# Shaping a nanobody against a bacterial CHP02436-containing protein

A phenylalanine near the N terminus is the landmark of this site on a bacterial CHP02436-containing protein. It sits on a helix and forms a hydrophobic patch with nearby isoleucines, bordered by charged residues.

Target sequence: MERIDKIEFAEIVKNRTKKFVVDNIRLFRDLPKTEEARIIGRQLLRSSSSVGANYRAACRARSKAEFGAKLSIVVEEADESVFWMEIMIEAEIMHAEKINPLMAEGTEILKIVSAARRTTMEK

Starting nanobody: QLQLQESGPGLVKPSETLSLTCTVSGGSITSGYYLWSWIRQPPGKGLEWIGHIQFGSNTKYNPSLENRVTISVDTSKNQFSLKLSSVTAADTAVYYCARTRLSSSMRLLIDYRGQGTLVTVSS

This is the structural model for those sequences.
Amino acid sequence: MERIDKIEFAEIVKNRTKKFVVDNIRLFRDLPKTEEARIIGRQLLRSSSSVGANYRAACRARSKAEFGAKLSIVVEEADESVFWMEIMIEAEIMHAEKINPLMAEGTEILKIVSAARRTTMEK
Amino acid sequence: QLQLQESGPGLVKPSETLSLTCTVSGGSITSGYYLWSWIRQPPGKGLEWIGHIQFGSNTKYNPSLENRVTISVDTSKNQFSLKLSSVTAADTAVYYCARTRLSSSMRLLIDYRGQGTLVTVSS
């Protein structure tokens, strides 16, 4: 089985982005109790939550144009989530070993939804 | 490194239930990022997808088998299992467990597969 239909694709990605939100909540709980960690962590929590919520909303879009617009939001928020995780590593807010698996997942989500948006907009 | 190993009886009587377990090491089956799949190859034939499960979400089965197949997860043992009921000689095959992931082109790709186990249905 090499291709899946659009319904299964959407279900797989909805569950994947939901897991991404949950994992970011768990990361937030593990952050140091410093002011900068709290501020940066809140930004990541907002952007990662937006990834999950907006992908779910995109799956209920009423037109291709609406779907593409919603996916553009998901792309932006996934990219922002990766950015905040990079900041956490580079500013030594959290160890890379703790962040890297989640950052890799954020990057994969970004690739998947970017490709889906491009396919939608080609027609 | 992720490894998958099939285990279970190599001989099953007609009309009984074929039961196999895949043990996953070097990674967690509770990740929502992957699909955990069963595939088989009857003698002299190509690979046939049986089904897959995304942890915390949907199970999907090959329509030709769906009334006889169950895939389940045991998180405490990091295992997932296949049950195929009411077997006949046509169910004789090499059975593989696999990890698959969604590509950006809406394809499921196998990134790790077990070595396979022969199950023979015979009196």

All structures and binding effects described here are computed, not measured. Numbering is sequential along each chain, with no antibody scheme. Mutations are always in the nanobody, and target residues are identified as such.

## Step 1

What does H52->D + L108->F do to the starting design?

Prediction: It ranks worse, so the start is kept. H52 in CDR2 hydrogen-bonds to target E8, and L108 in CDR3 rests against target M1 and I4. The variant cannot be placed reliably, but aspartate may repel the glutamate.

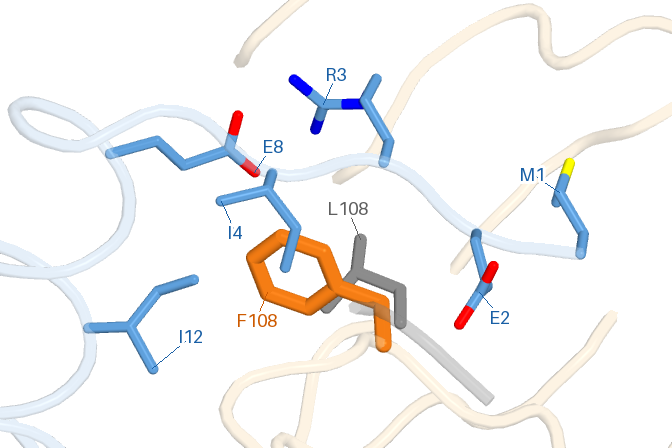
L108->F near target M1 and I4, with the old side chain gray, the new one orange and target residues blue. Each close-up shows one of several predicted models, with close polar atoms joined by dashes; the text counts only contacts that most of the models share.

## Step 2

How does Y33->F + M106->P fare?

Prediction: The effect is strongly negative. In CDR1, phenylalanine lacks the hydroxyl that Y33 offers target D23. In CDR3, M106 shares a backbone hydrogen bond with target I4, which proline could disrupt. Both explanations are inferences, since the new pose is uncertain.

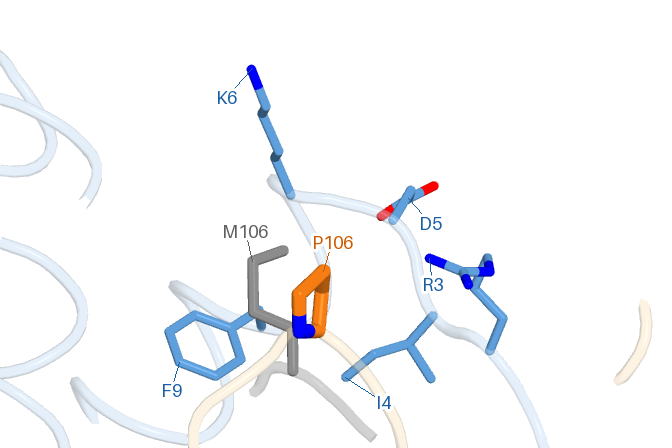
M106->P beside target I4, D5, K6 and F9.

## Step 3

What follows from M106->L + R107->H, both in CDR3?

Prediction: The pair is beneficial and gives the best design so far. L106 gives up the backbone bond to target I4 and meets target F9, I112 and A115, a nonpolar surface suited to leucine. H107 lies against target M1 and R3, probably easing the repulsion between two arginines. Either mutation could be responsible.

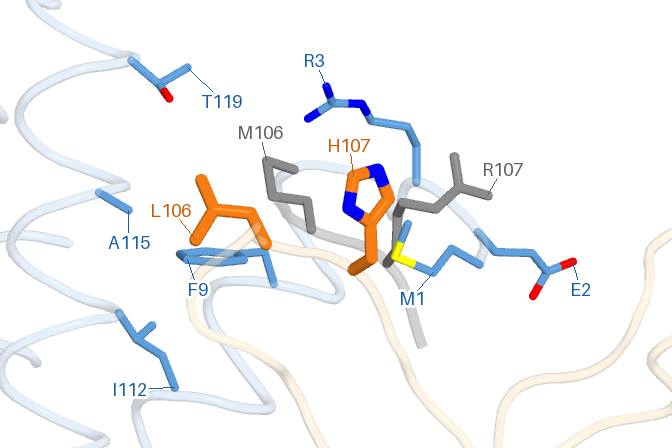
M106->L + R107->H with target M1, R3, F9, I112 and A115.

## Step 4

What if H52->Y + S103->T is added?

Prediction: This ranks better and becomes the best design so far. Y52 keeps the hydrogen bond to target E8 and also packs against that residue, so the larger ring may fit more snugly. T103 in CDR3, like the serine, only grazes target I112. Neither mutation is tested alone.

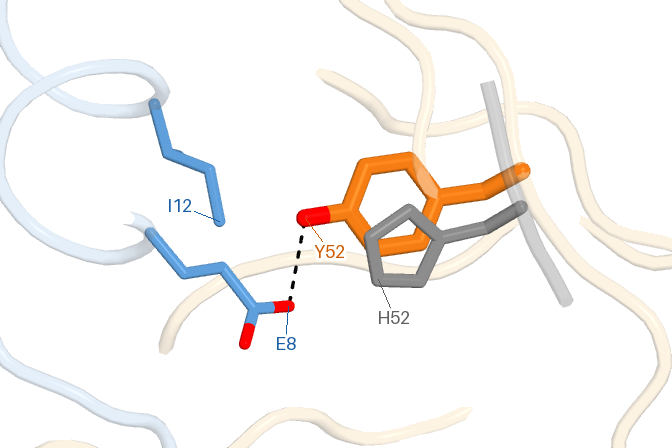
H52->Y next to target E8 and I12.

## Step 5

Where does L35->D + L102->Y rank?

Prediction: Far worse than the best design so far. L35 in CDR1 covers target I12, which aspartate hardly reaches. In CDR3, Y102 retains the leucine's contacts with target F9 and I12 but loses target I112, while Y52 lets go of target E8. Added polarity probably suits this hydrophobic patch poorly.

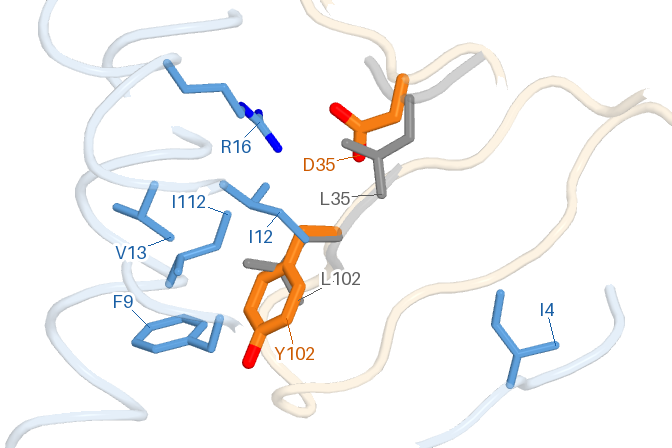
L35->D + L102->Y among target F9, I12, R16 and I112.

## Step 6

What is the effect of F55->H + T103->Q?

Prediction: It is negative. In CDR2, F55 skims target N15, whereas H55 settles against target K19. Q103 finds no lasting partner. Elsewhere, K60 loses its salt bridge to target D5 and L102 its backbone hydrogen bond to target R16, which may outweigh the new contact.

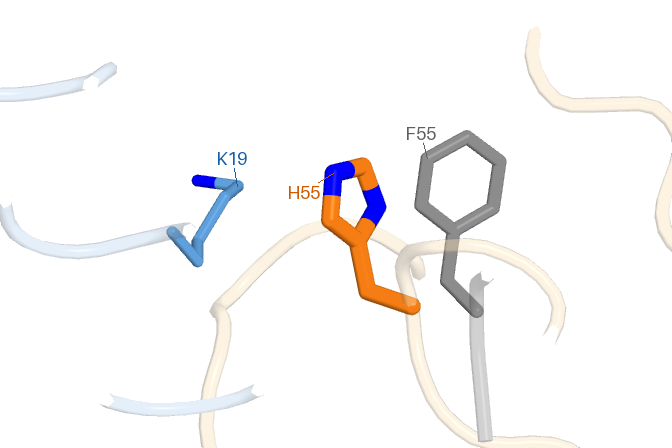
F55->H beside target K19.

## Step 7

How does the design respond to G32->M + G56->D?

Prediction: The pair is strongly deleterious. G32 in CDR1 lightly brushes target N15, R16 and K19, and methionine leans on that lysine. D56 in CDR2 makes no stable contact, and K60 loses its salt bridges to target D5 and E8. The glycines may permit loop shapes that other residues resist.

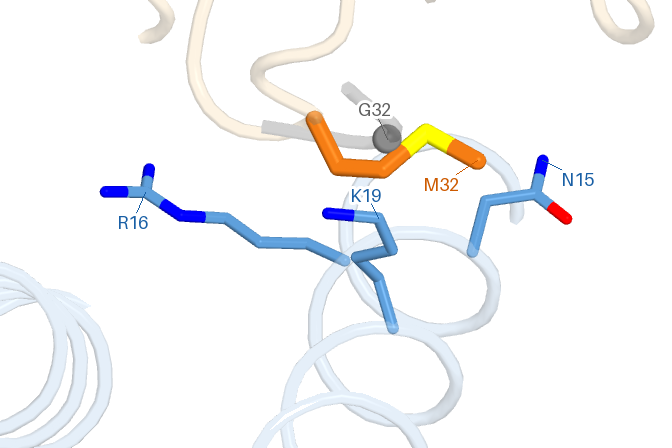
G32->M facing target N15, R16 and K19.

## Step 8

What happens with Y33->F + T103->V?

Prediction: The variant ranks far worse. F33 still lies against target K19 and E105 but cannot hydrogen-bond to target D23. Position 103 trades a faint touch on target I112 for one on target M1. Both variants with F33 fare badly, suggesting that the hydroxyl matters, though each has a second mutation.

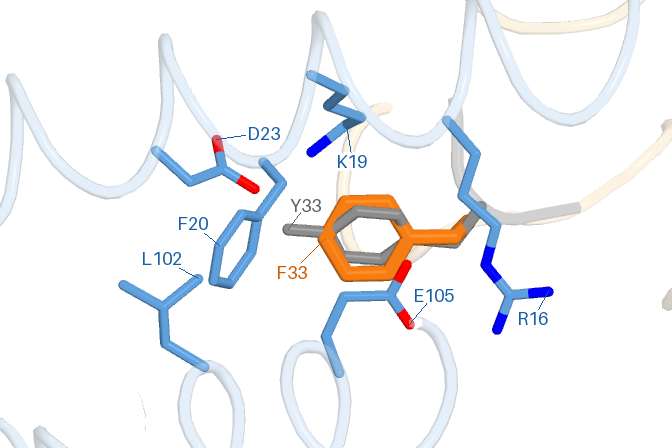
Y33->F with target R16, K19, D23 and E105.

## Step 9

How does L35->I + R101->Q compare?

Prediction: Its effect is large and negative. L35 contacts target I12, while R101 in CDR3 only just reaches target E108. Isoleucine branches closer to the backbone and glutamine removes a charge, but without a dependable pose the cause stays open.

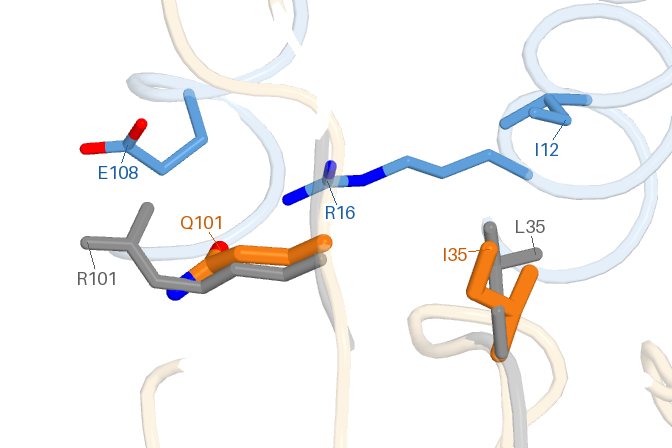
L35->I + R101->Q near target I12, R16 and E108.

## Step 10

What about G32->K + L35->I?

Prediction: This is strongly deleterious too, and the variant's placement is unresolved. Lysine would bring positive charge near target R16 and K19, and isoleucine may fit target I12 less well than leucine does.

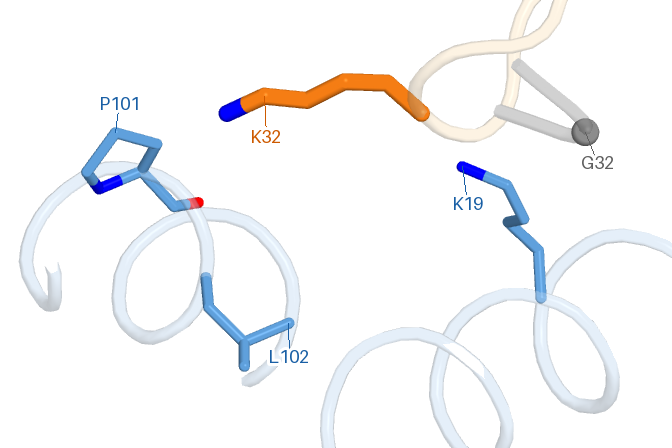
G32->K, overlaid on the earlier design's pose, near target K19, P101 and L102.

## Step 11

What comes of L102->G + L106->P?

Prediction: It ranks far worse. Both leucines press on target F9, with L102 also covering target I12 and I112, and L106 target A115. No trustworthy pose emerges, but removing one side chain and constraining the backbone plausibly dismantles this hydrophobic cluster.

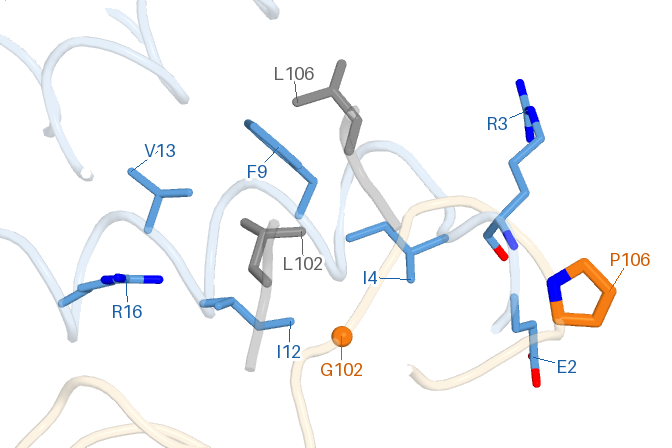
L102->G + L106->P, overlaid on the earlier design's pose, with target I4, F9 and I12.

## Step 12

How does T103->H + S104->I perform in CDR3?

Prediction: The effect is negative. Position 104 moves from target K111 to target F9, A115 and A116, and H103 merely brushes target F9. Meanwhile L102 loses target I112 and its hydrogen bond to target R16, so the new packing may displace a more useful arrangement.

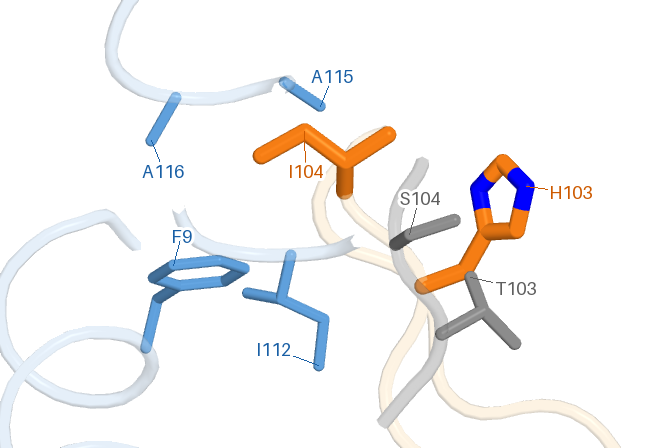
T103->H + S104->I, with the old binder overlaid on the new pose, by target F9, I112, A115 and A116.

## Step 13

What does N58->H + S104->W change?

Prediction: The design ranks worse. H58 in CDR2 firms up a marginal contact with target E11, and W104 meets target K111 just as serine does. The contacts do not explain the decline.

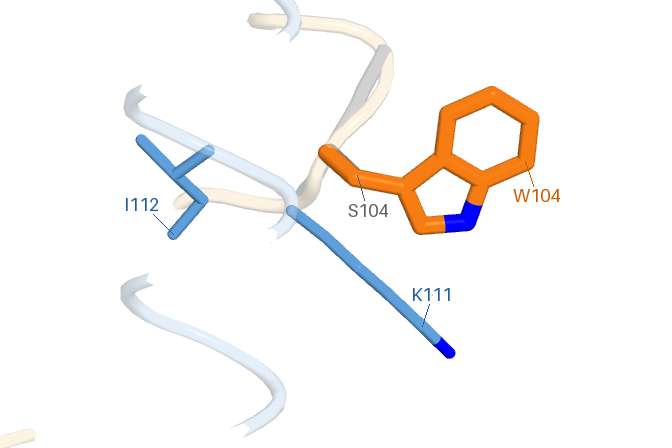
S104->W beside target K111 and I112.

## Step 14

Where does G32->Y + H107->Q stand?

Prediction: The pair is deleterious. Y32 lies against target N15 and K19, which glycine scarcely touches, but Q107 gives up the histidine's hold on target M1 and R3. That loss or strain in CDR1 could contribute.

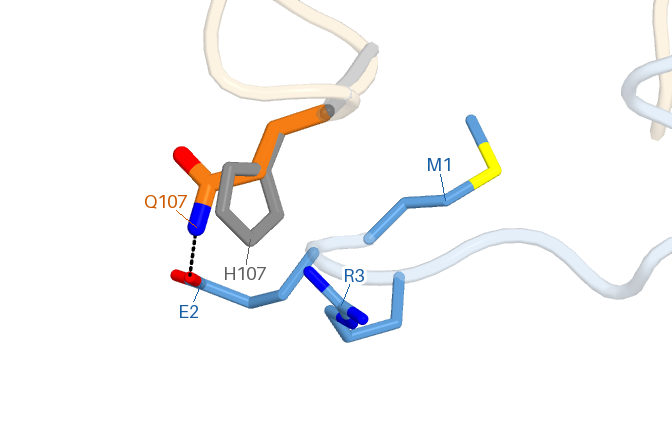
H107->Q near target M1, E2 and R3.

## Step 15

What results from G32->I + S104->Y?

Prediction: A strongly negative effect. Bulky side chains replace small residues beside target K19 and K111, respectively. Crowding is possible, although the modelled complex is too uncertain to show it.

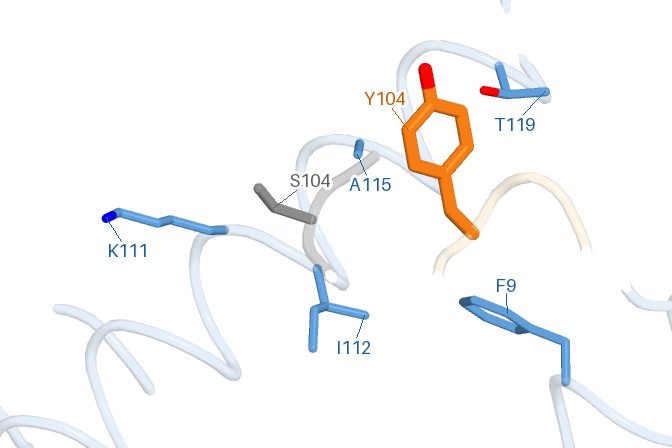
S104->Y, overlaid on the earlier design's pose, near target F9, K111, I112 and A115.

## Step 16

How does G32->E + Y52->F turn out?

Prediction: It ranks far worse. E32 finds no steady partner despite the basic target residues nearby. F52, lacking a hydroxyl, leaves target E8 for target I12, and K60 loses both salt bridges. Weaker pairing with this acidic edge may be the cost, but the glycine's replacement could matter too.

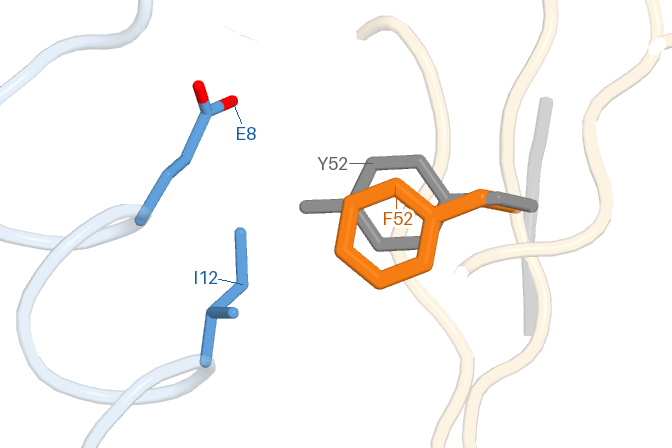
Y52->F with target E8 and I12.

## Step 17

What is the outcome of F55->G + H107->R?

Prediction: The effect is positive, and both mutations are kept. G55 sheds a ring that hardly engages target N15. R107 exchanges the histidine's packing on target M1 and R3 for glancing contact with target E2 and I4. These contacts do not account for the gain, though glycine might relax CDR2.

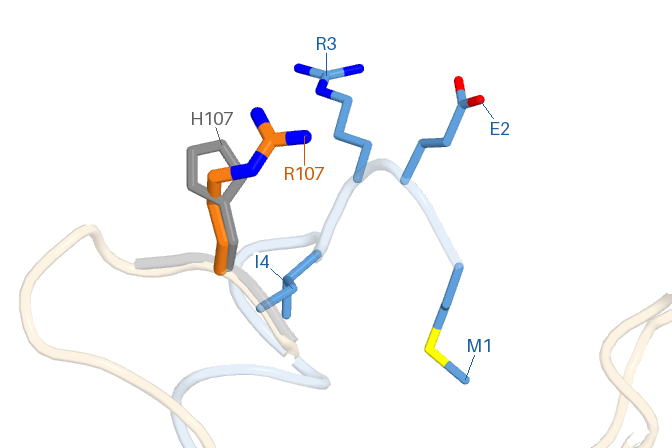
H107->R alongside target M1, E2, R3 and I4.

## Which design ranks highest?

The best design overall carries H52->Y + F55->G + S103->T + M106->L, with position 107 back at its starting arginine. It ranks far better than the start, and its interface is predicted with confidence.

Final nanobody: QLQLQESGPGLVKPSETLSLTCTVSGGSITSGYYLWSWIRQPPGKGLEWIGYIQGGSNTKYNPSLENRVTISVDTSKNQFSLKLSSVTAADTAVYYCARTRLTSSLRLLIDYRGQGTLVTVSS

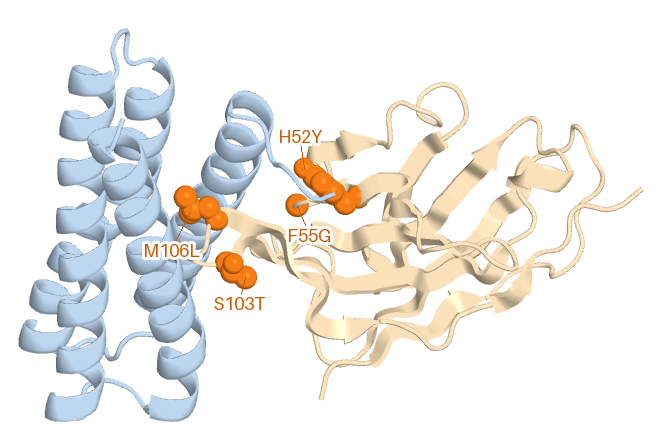
The whole final complex, with the target pale blue, the nanobody pale orange and side chains that differ from the start as orange spheres.

## What does this target want from a binder?

Because mutations come in pairs, preferences at single positions are inferred. At the centre, the predictions favor leucines at nanobody positions 35, 102 and 106, covering target F9, I12, I112 and A115, with L108 against target I4.

Around that patch, they favor matched polar groups: tyrosines at 33 and 52 hydrogen-bonding to target D23 and E8, Q54 bonding to the backbone of target I12, and K60 pairing with target D5. Small residues are preferred at nanobody positions 32, 55, 56, 103 and 104.

The predictions argue against removing either tyrosine hydroxyl, putting aspartate at 35 or 52, placing proline at 106, or enlarging G32 or S104, even when a larger side chain adds contacts.